# Antibody Fv substitutions against a protein arginine phosphatase

The target was the low molecular weight protein arginine phosphatase of *Clostridioides mangenotii*.

Target sequence: MLNLNILVVCTGNTCRSPMAERLLKEAIKDSGKNIKNYNVYSAGLSTANGMKASGNSIQILKENNIDLSDHNSTELTENLLNKSDLVLTMTRTHKNFLVEALPNCANKVYTFRGFAELGERDISDPFGGDLEIYRNTYNEIKESVDKIVEKI

Starting Fv, numbered sequentially along each chain: VH: EVQLVQSGAEVKKPGSSVKVSCKASGGSFRTYFYSWVRQAPGQGLEWMGGIIPVLEILNYAQKFQGRVTITADESTSTAYMELSSLRSEDTAVYYCARDALTGLKSLKDEVSWGQGTLVTVSS VL: NFMLTQPHSVSESPGKTVTISCTRSSGNIGNYLMYWYQQRPGSAPTTVIYRNNKRPSGVPDRFSGSIDSSSNSASLTISGLKTEDEADYYCQSFDFHLFIGVFGGGTKLTVL

Backbone model:
Amino acid sequence: MLNLNILVVCTGNTCRSPMAERLLKEAIKDSGKNIKNYNVYSAGLSTANGMKASGNSIQILKENNIDLSDHNSTELTENLLNKSDLVLTMTRTHKNFLVEALPNCANKVYTFRGFAELGERDISDPFGGDLEIYRNTYNEIKESVDKIVEKI
Amino acid sequence: EVQLVQSGAEVKKPGSSVKVSCKASGGSFRTYFYSWVRQAPGQGLEWMGGIIPVLEILNYAQKFQGRVTITADESTSTAYMELSSLRSEDTAVYYCARDALTGLKSLKDEVSWGQGTLVTVSS
Amino acid sequence: NFMLTQPHSVSESPGKTVTISCTRSSGNIGNYLMYWYQQRPGSAPTTVIYRNNKRPSGVPDRFSGSIDSSSNSASLTISGLKTEDEADYYCQSFDFHLFIGVFGGGTKLTVL
Repeated sequence: MLNLNILVVCTGNTCRSPMAERLLKEAIKDSGKNIKNYNVYSAGLSTANGMKASGNSIQILKENNIDLSDHNSTELTENLLNKSDLVLTMTRTHKNFLVEALPNCANKVYTFRGFAELGERDISDPFGGDLEIYRNTYNEIKESVDKIVEKI
Repeated sequence: EVQLVQSGAEVKKPGSSVKVSCKASGGSFRTYFYSWVRQAPGQGLEWMGGIIPVLEILNYAQKFQGRVTITADESTSTAYMELSSLRSEDTAVYYCARDALTGLKSLKDEVSWGQGTLVTVSS
Repeated sequence: NFMLTQPHSVSESPGKTVTISCTRSSGNIGNYLMYWYQQRPGSAPTTVIYRNNKRPSGVPDRFSGSIDSSSNSASLTISGLKTEDEADYYCQSFDFHLFIGVFGGGTKLTVL
């Protein structure tokens, strides 16, 4: 019995990757897969531990019956990277940074949309935007999540 | 050990430009955030702008927008700050600083500072 | 735009504890990263706290950083105060989405 450790990465772990983490967890449950075979977590490339999710991220997920209010940001570390089997970044820039900083991780790092086989566009950064901008980002994540679940 | 070595002191006339260099050693040049900070005599620290080469991120403080240009030369591991249209109030020590921005252990030194470059603007 | 307000000066005796405050005028301080720098006269700054509460290698554990969201402030606390801690101290707020920073006005620490 092997758990698949999936790490989702954005800059701060407050806007995009918390939504992506929870949406991926829900999609795994909804797929009929055994959720106990998957560990899904998220981290920020440049953040501090214990920061809360953005109010707009919490609100968008609440509209979709997912409670994100207890999210606390996690700083990405080499140890967290090493324990992960699959690393999904919100953008190509995040991926390029990780691969350049730690080249040994290159074979397990993909962009979120790239792994979903949905092309090369990044998941848009909603930071500073209103709820509608966050909803657009949510929709981009949701589309990718549905495809990602088919591959894991 | 990380070292940031800046170019030497400069004396400039009002209306001219100055370009200060910051040569980095140790670690990957492209993955650090390089900030420029100045300090006028008897005053506090003032952030001017910064660059992350690998992310192609470049931002300036509003006060300096239009007069400051920050660049990086990866082949020499050197960051540059150029300030144009100099005035007497631009007399200051100019520092570069390097921040890893991340907790990844393979990156050296979390935050370090250059020795500073005195730029004197006088007529 | 916002400002970071620090006291102009603080003083305390050797062996005691001092706290230097850094209050943000607008925006929730908990959404940003806070840094603290020490600067002795005639020298470049050095970093004593980065990303809210972390210490660079070589900075003693008697230096600590904290965030208080209720007062919208960050604090640098120096316990077991030593005469060599006499310096200017600056806070900086760093926006990790825009990669821009803002400094506080600085605090002169005197060790009596």

All structures and binding outcomes described here were computed, not measured.

## 1. Heavy-chain R30N and V54K, light-chain H97S

Together, R30N, V54K and H97S were predicted to be deleterious. Heavy-chain Asn30 replaced a salt bridge to target Glu100 with a hydrogen bond, and heavy-chain Lys54 lost valine's packing against target Phe97. Light-chain Ser97 left target Phe127 and hydrogen-bonded to target Asp125. The new polar contacts apparently did not compensate.

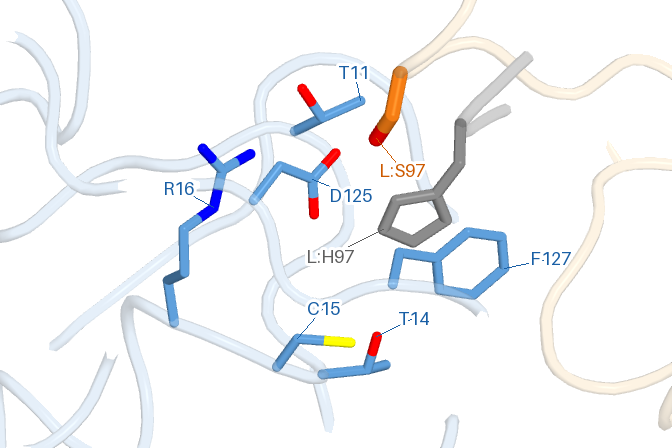
Light-chain H97S (old side chain gray, new orange) near target Asp125 and Phe127 (blue). Here and below, any dashes link polar atoms that lie close in one sampled model; only those that persist from model to model count as bonds in the text.

## 2. Light-chain G30W

G30W was predicted to be neutral, so the starting design remained. Glycine had only grazed target Met51, whereas tryptophan lay against target Met51 and Lys52, suggesting that covering more of this loop offered little.

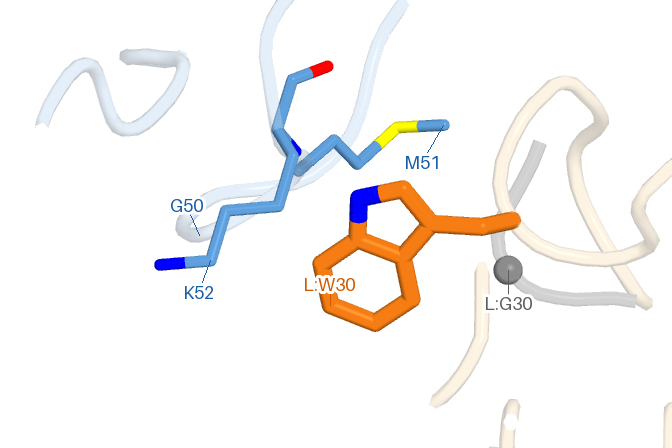
Light-chain G30W beside target Met51 and Lys52.

## 3. Light-chain R51H

R51H was predicted to boost binding and gave the best design so far. Arginine had formed a salt bridge with target Glu75 and a hydrogen bond to the target's Thr47 backbone; histidine only hydrogen-bonded to Glu75. However, heavy-chain Val54, Leu55 and Glu56 gained packing against target Asn96, His94 and Thr93, respectively. The shorter side chain may have let the Fv settle against that helix.

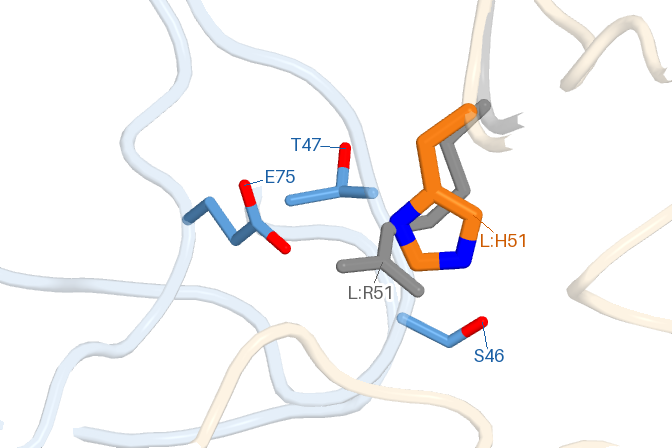
Light-chain R51H with target Thr47 and Glu75.

## 4. Heavy-chain V54I, light-chain Y32H

The mutant combining V54I and Y32H ranked lower than the best design so far. Heavy-chain Ile54 added contact with target Glu100, but heavy-chain Thr31 lost target Ala101. Light-chain His32, like tyrosine, only brushed target Met51. These contacts did not clearly explain the decline.

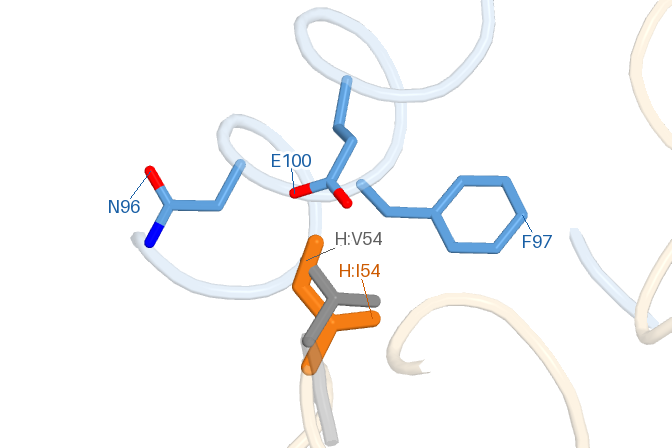
Heavy-chain V54I with target Asn96, Phe97 and Glu100.

## 5. Heavy-chain L107I

The calculation strongly disfavored L107I. Isoleucine kept leucine's contact with target Ala101 and added Phe97, yet heavy-chain Leu55 and Glu56 lost target His94 and Thr93, and light-chain Phe96 lost target Ser46. Branching nearer the backbone may have shifted how the Fv sat.

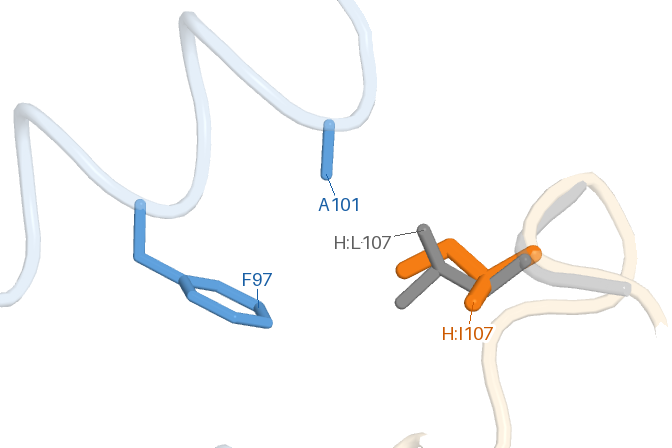
Heavy-chain L107I beside target Phe97 and Ala101.

## 6. Heavy-chain T31I

T31I came out far behind in the prediction. Threonine had rested against target Phe97, Glu100 and Ala101, and isoleucine lost the Phe97 contact. Heavy-chain Val54 also came away from target Asn96 and Phe97. In this background, the bulkier residue seemed to disturb packing along the helix.

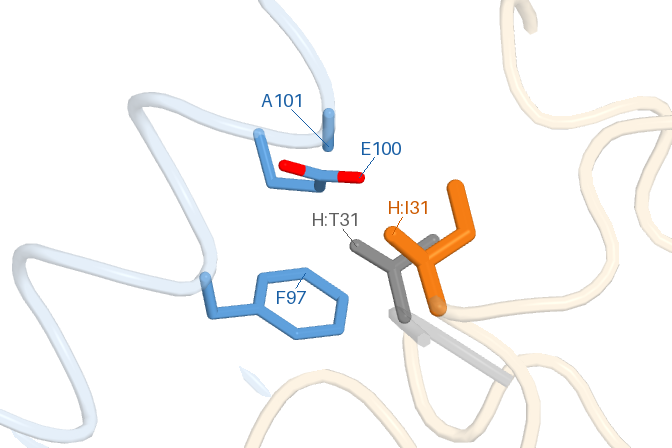
Heavy-chain T31I with target Phe97, Glu100 and Ala101.

## 7. Heavy-chain T31I and E110G, light-chain H51R

Combining T31I, E110G and H51R was predicted to diminish binding. Heavy-chain Ile31 kept threonine's contacts this time, and heavy-chain position 110 had no stable contact before or after. Light-chain Arg51 recovered its salt bridge to target Glu75, while the helix contacts gained with histidine disappeared, consistent with a trade-off between the two sites.

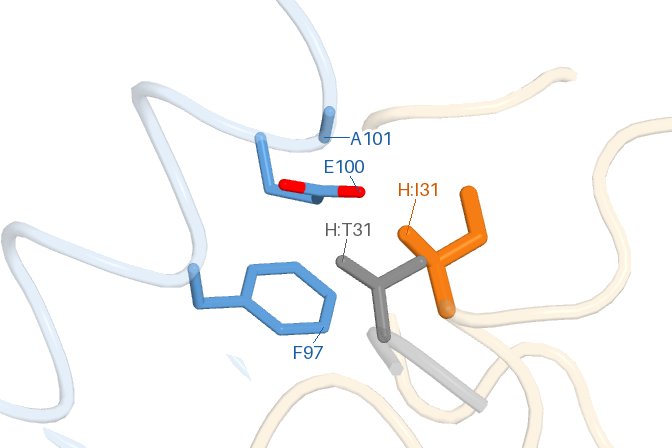
Heavy-chain T31I near target Phe97, Glu100 and Ala101.

## 8. Heavy-chain V54Y

V54Y was predicted to be strongly deleterious. Valine had contacted target Asn96 and Phe97, but tyrosine retained only Asn96, and other heavy-chain residues lost target Thr93, His94 and Ala101. The ring was probably too large for this spot on the helix.

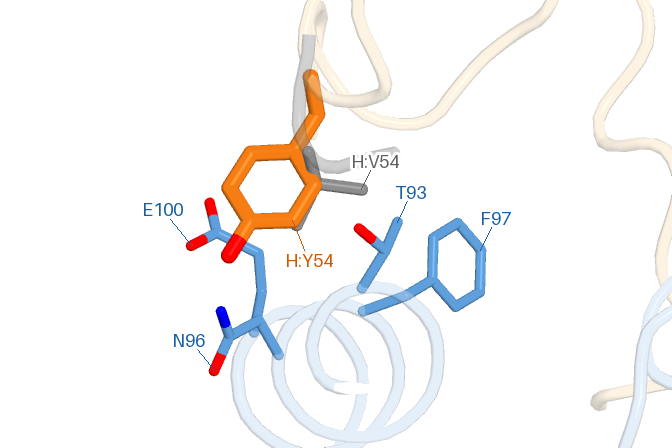
Heavy-chain V54Y beside target Asn96 and Phe97.

## 9. Heavy-chain S28K, light-chain H97V and L98E

With S28K, H97V and L98E, the mutant ranked far lower. Light-chain His97 and Leu98 had both packed against target Phe127, and neither replacement did. Heavy-chain position 28 stayed peripheral, although packing on the target's Asn96–Glu100 stretch thinned. Uncovering the aromatic ring plausibly contributed, but no substitution was tested alone.

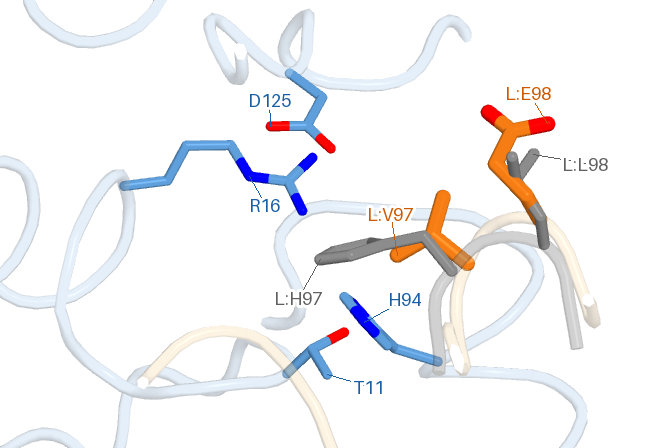
Light-chain H97V and L98E near target Thr11 and Asp125, with the old binder superimposed on the new pose.

## 10. Heavy-chain L55T and K105T

Predicted binding fell sharply with L55T and K105T. Heavy-chain Thr55 kept target Thr93 and Phe97 but lost His94, and its neighbors lost helix contacts too. Heavy-chain Thr105 gave up lysine's marginal contact with target Glu78. Reduced nonpolar coverage of the helix was one possible cause.

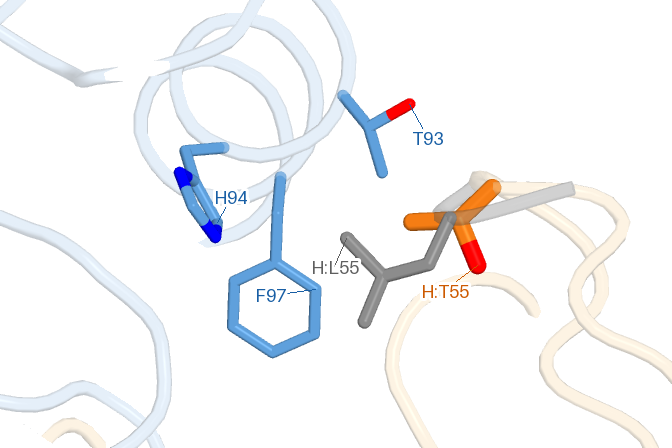
Heavy-chain L55T with target Thr93, His94 and Phe97.

## 11. Heavy-chain T102A, light-chain Y32I

T102A with Y32I came out ahead in the prediction, and both were carried forward. Heavy-chain Ala102 stayed against target Phe97 but lost threonine's hydrogen bond to the target's Leu45 backbone. Heavy-chain Lys105 and Ser106 formed new hydrogen bonds to target Glu78 and Ala101 as others from their loop broke, suggesting a more favorable loop arrangement. Light-chain position 32 still only skimmed target Met51.

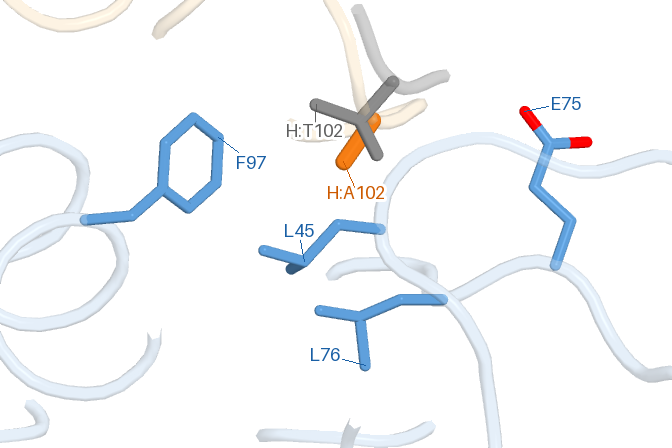
Heavy-chain T102A near target Leu45 and Phe97.

## 12. Heavy-chain L107E, light-chain L33Y and K54Y

L107E, L33Y and K54Y were jointly predicted to diminish binding greatly. Light-chain Tyr54 lost lysine's salt bridge to target Glu75. Light-chain Tyr33 hydrogen-bonded to that glutamate but abandoned leucine's packing against target Thr47, Ala48 and Met51. Heavy-chain Glu107 lost even leucine's slight contact with the helix. Any of these losses could have mattered.

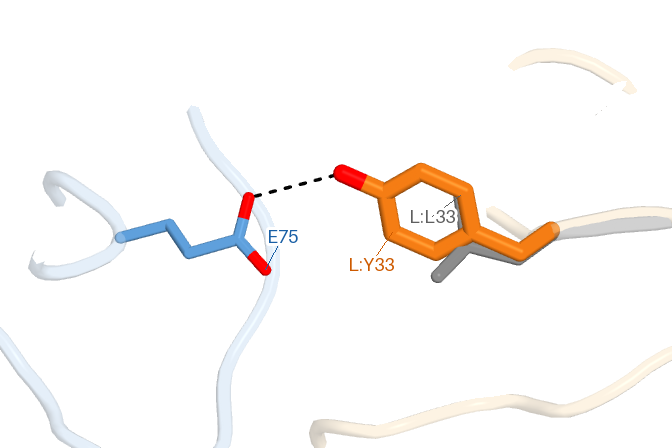
Light-chain L33Y with target Glu75, the old binder superimposed on the new pose.

## 13. Light-chain I32Y

The reversion I32Y ranked about level with the best design so far and was not retained. Both side chains made only glancing contact with target Met51. This indifference pointed to heavy-chain T102A as the source of the gain in mutant 11.

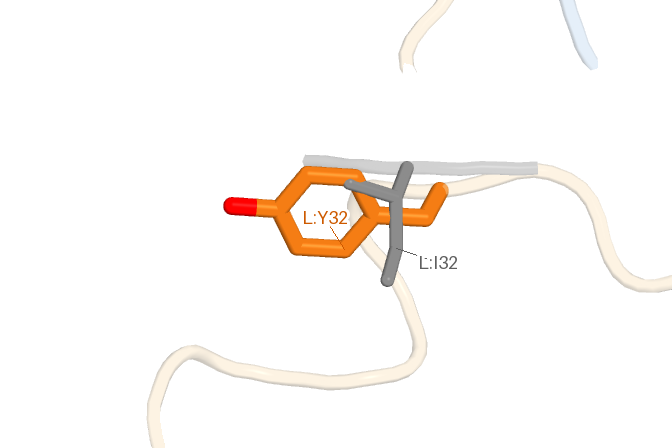
Light-chain I32Y, with no target residue close enough to be drawn.

## 14. Heavy-chain T31I and G103A, light-chain G101E

The calculation favored T31I, G103A and G101E together, and all were kept. Heavy-chain Ile31 preserved contact with target Phe97, Glu100 and Ala101. Heavy-chain Ala103 lost glycine's backbone hydrogen bond to target Leu76, while heavy-chain Leu101 and Ser106 regained hydrogen bonds to target Ser46 and Glu78, and heavy-chain Leu55 returned to target Phe97. Light-chain position 101 remained without stable contact. Because T31I alone had ranked far lower, its effect may have depended on background or been outweighed by its companions.

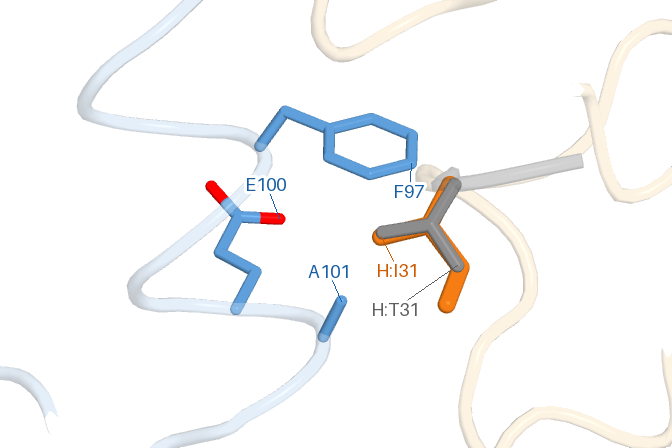
Heavy-chain T31I beside target Phe97, Glu100 and Ala101.

## The final design and the target's preferences

Mutant 14 was the overall best and ranked far higher than the start in the prediction. It carried heavy-chain T31I, T102A and G103A and light-chain Y32I, R51H and G101E.

Final sequence: VH: EVQLVQSGAEVKKPGSSVKVSCKASGGSFRIYFYSWVRQAPGQGLEWMGGIIPVLEILNYAQKFQGRVTITADESTSTAYMELSSLRSEDTAVYYCARDALAALKSLKDEVSWGQGTLVTVSS VL: NFMLTQPHSVSESPGKTVTISCTRSSGNIGNILMYWYQQRPGSAPTTVIYHNNKRPSGVPDRFSGSIDSSSNSASLTISGLKTEDEADYYCQSFDFHLFIEVFGGGTKLTVL

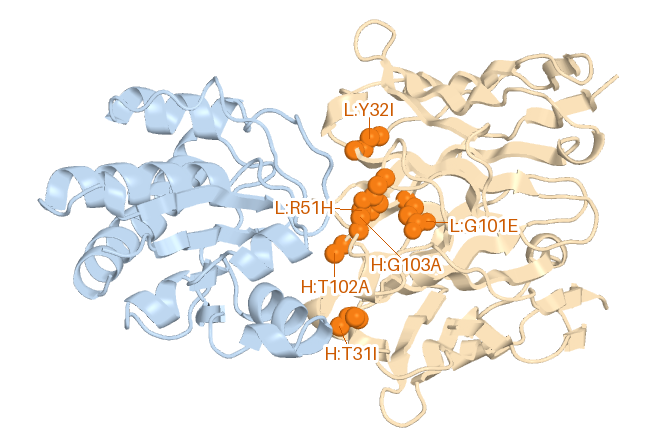
The final complex, with the target pale blue, the binder pale orange and side chains that differ from the start as orange spheres.

The predictions favored closely fitted aliphatic side chains on the target helix around Phe97: heavy-chain Val54, Leu55, Ala102 and Leu107, with isoleucine at heavy-chain position 31 accepted only in combination. Salt bridges flanked this patch, from heavy-chain Arg30 to target Glu100 and from heavy-chain Glu56 to target Arg92. Heavy-chain Leu101 and Ser106 supplied hydrogen bonds to target Ser46 and Glu78.

On the target's loops, the favored light chain placed Leu33 against Thr47 and Ala48, Phe96 against Gly12, Ser46 and Met51, and His97 and Leu98 against Phe127. Target Glu75 was best served by light-chain Lys54, with histidine rather than arginine at light-chain position 51.

The calculation disfavored tyrosine at heavy-chain position 54, isoleucine at heavy-chain position 107, and combinations that uncovered target Phe127 or removed the light-chain Lys54 salt bridge. An added local contact did not reliably improve predicted binding, particularly when packing along the helix was lost elsewhere.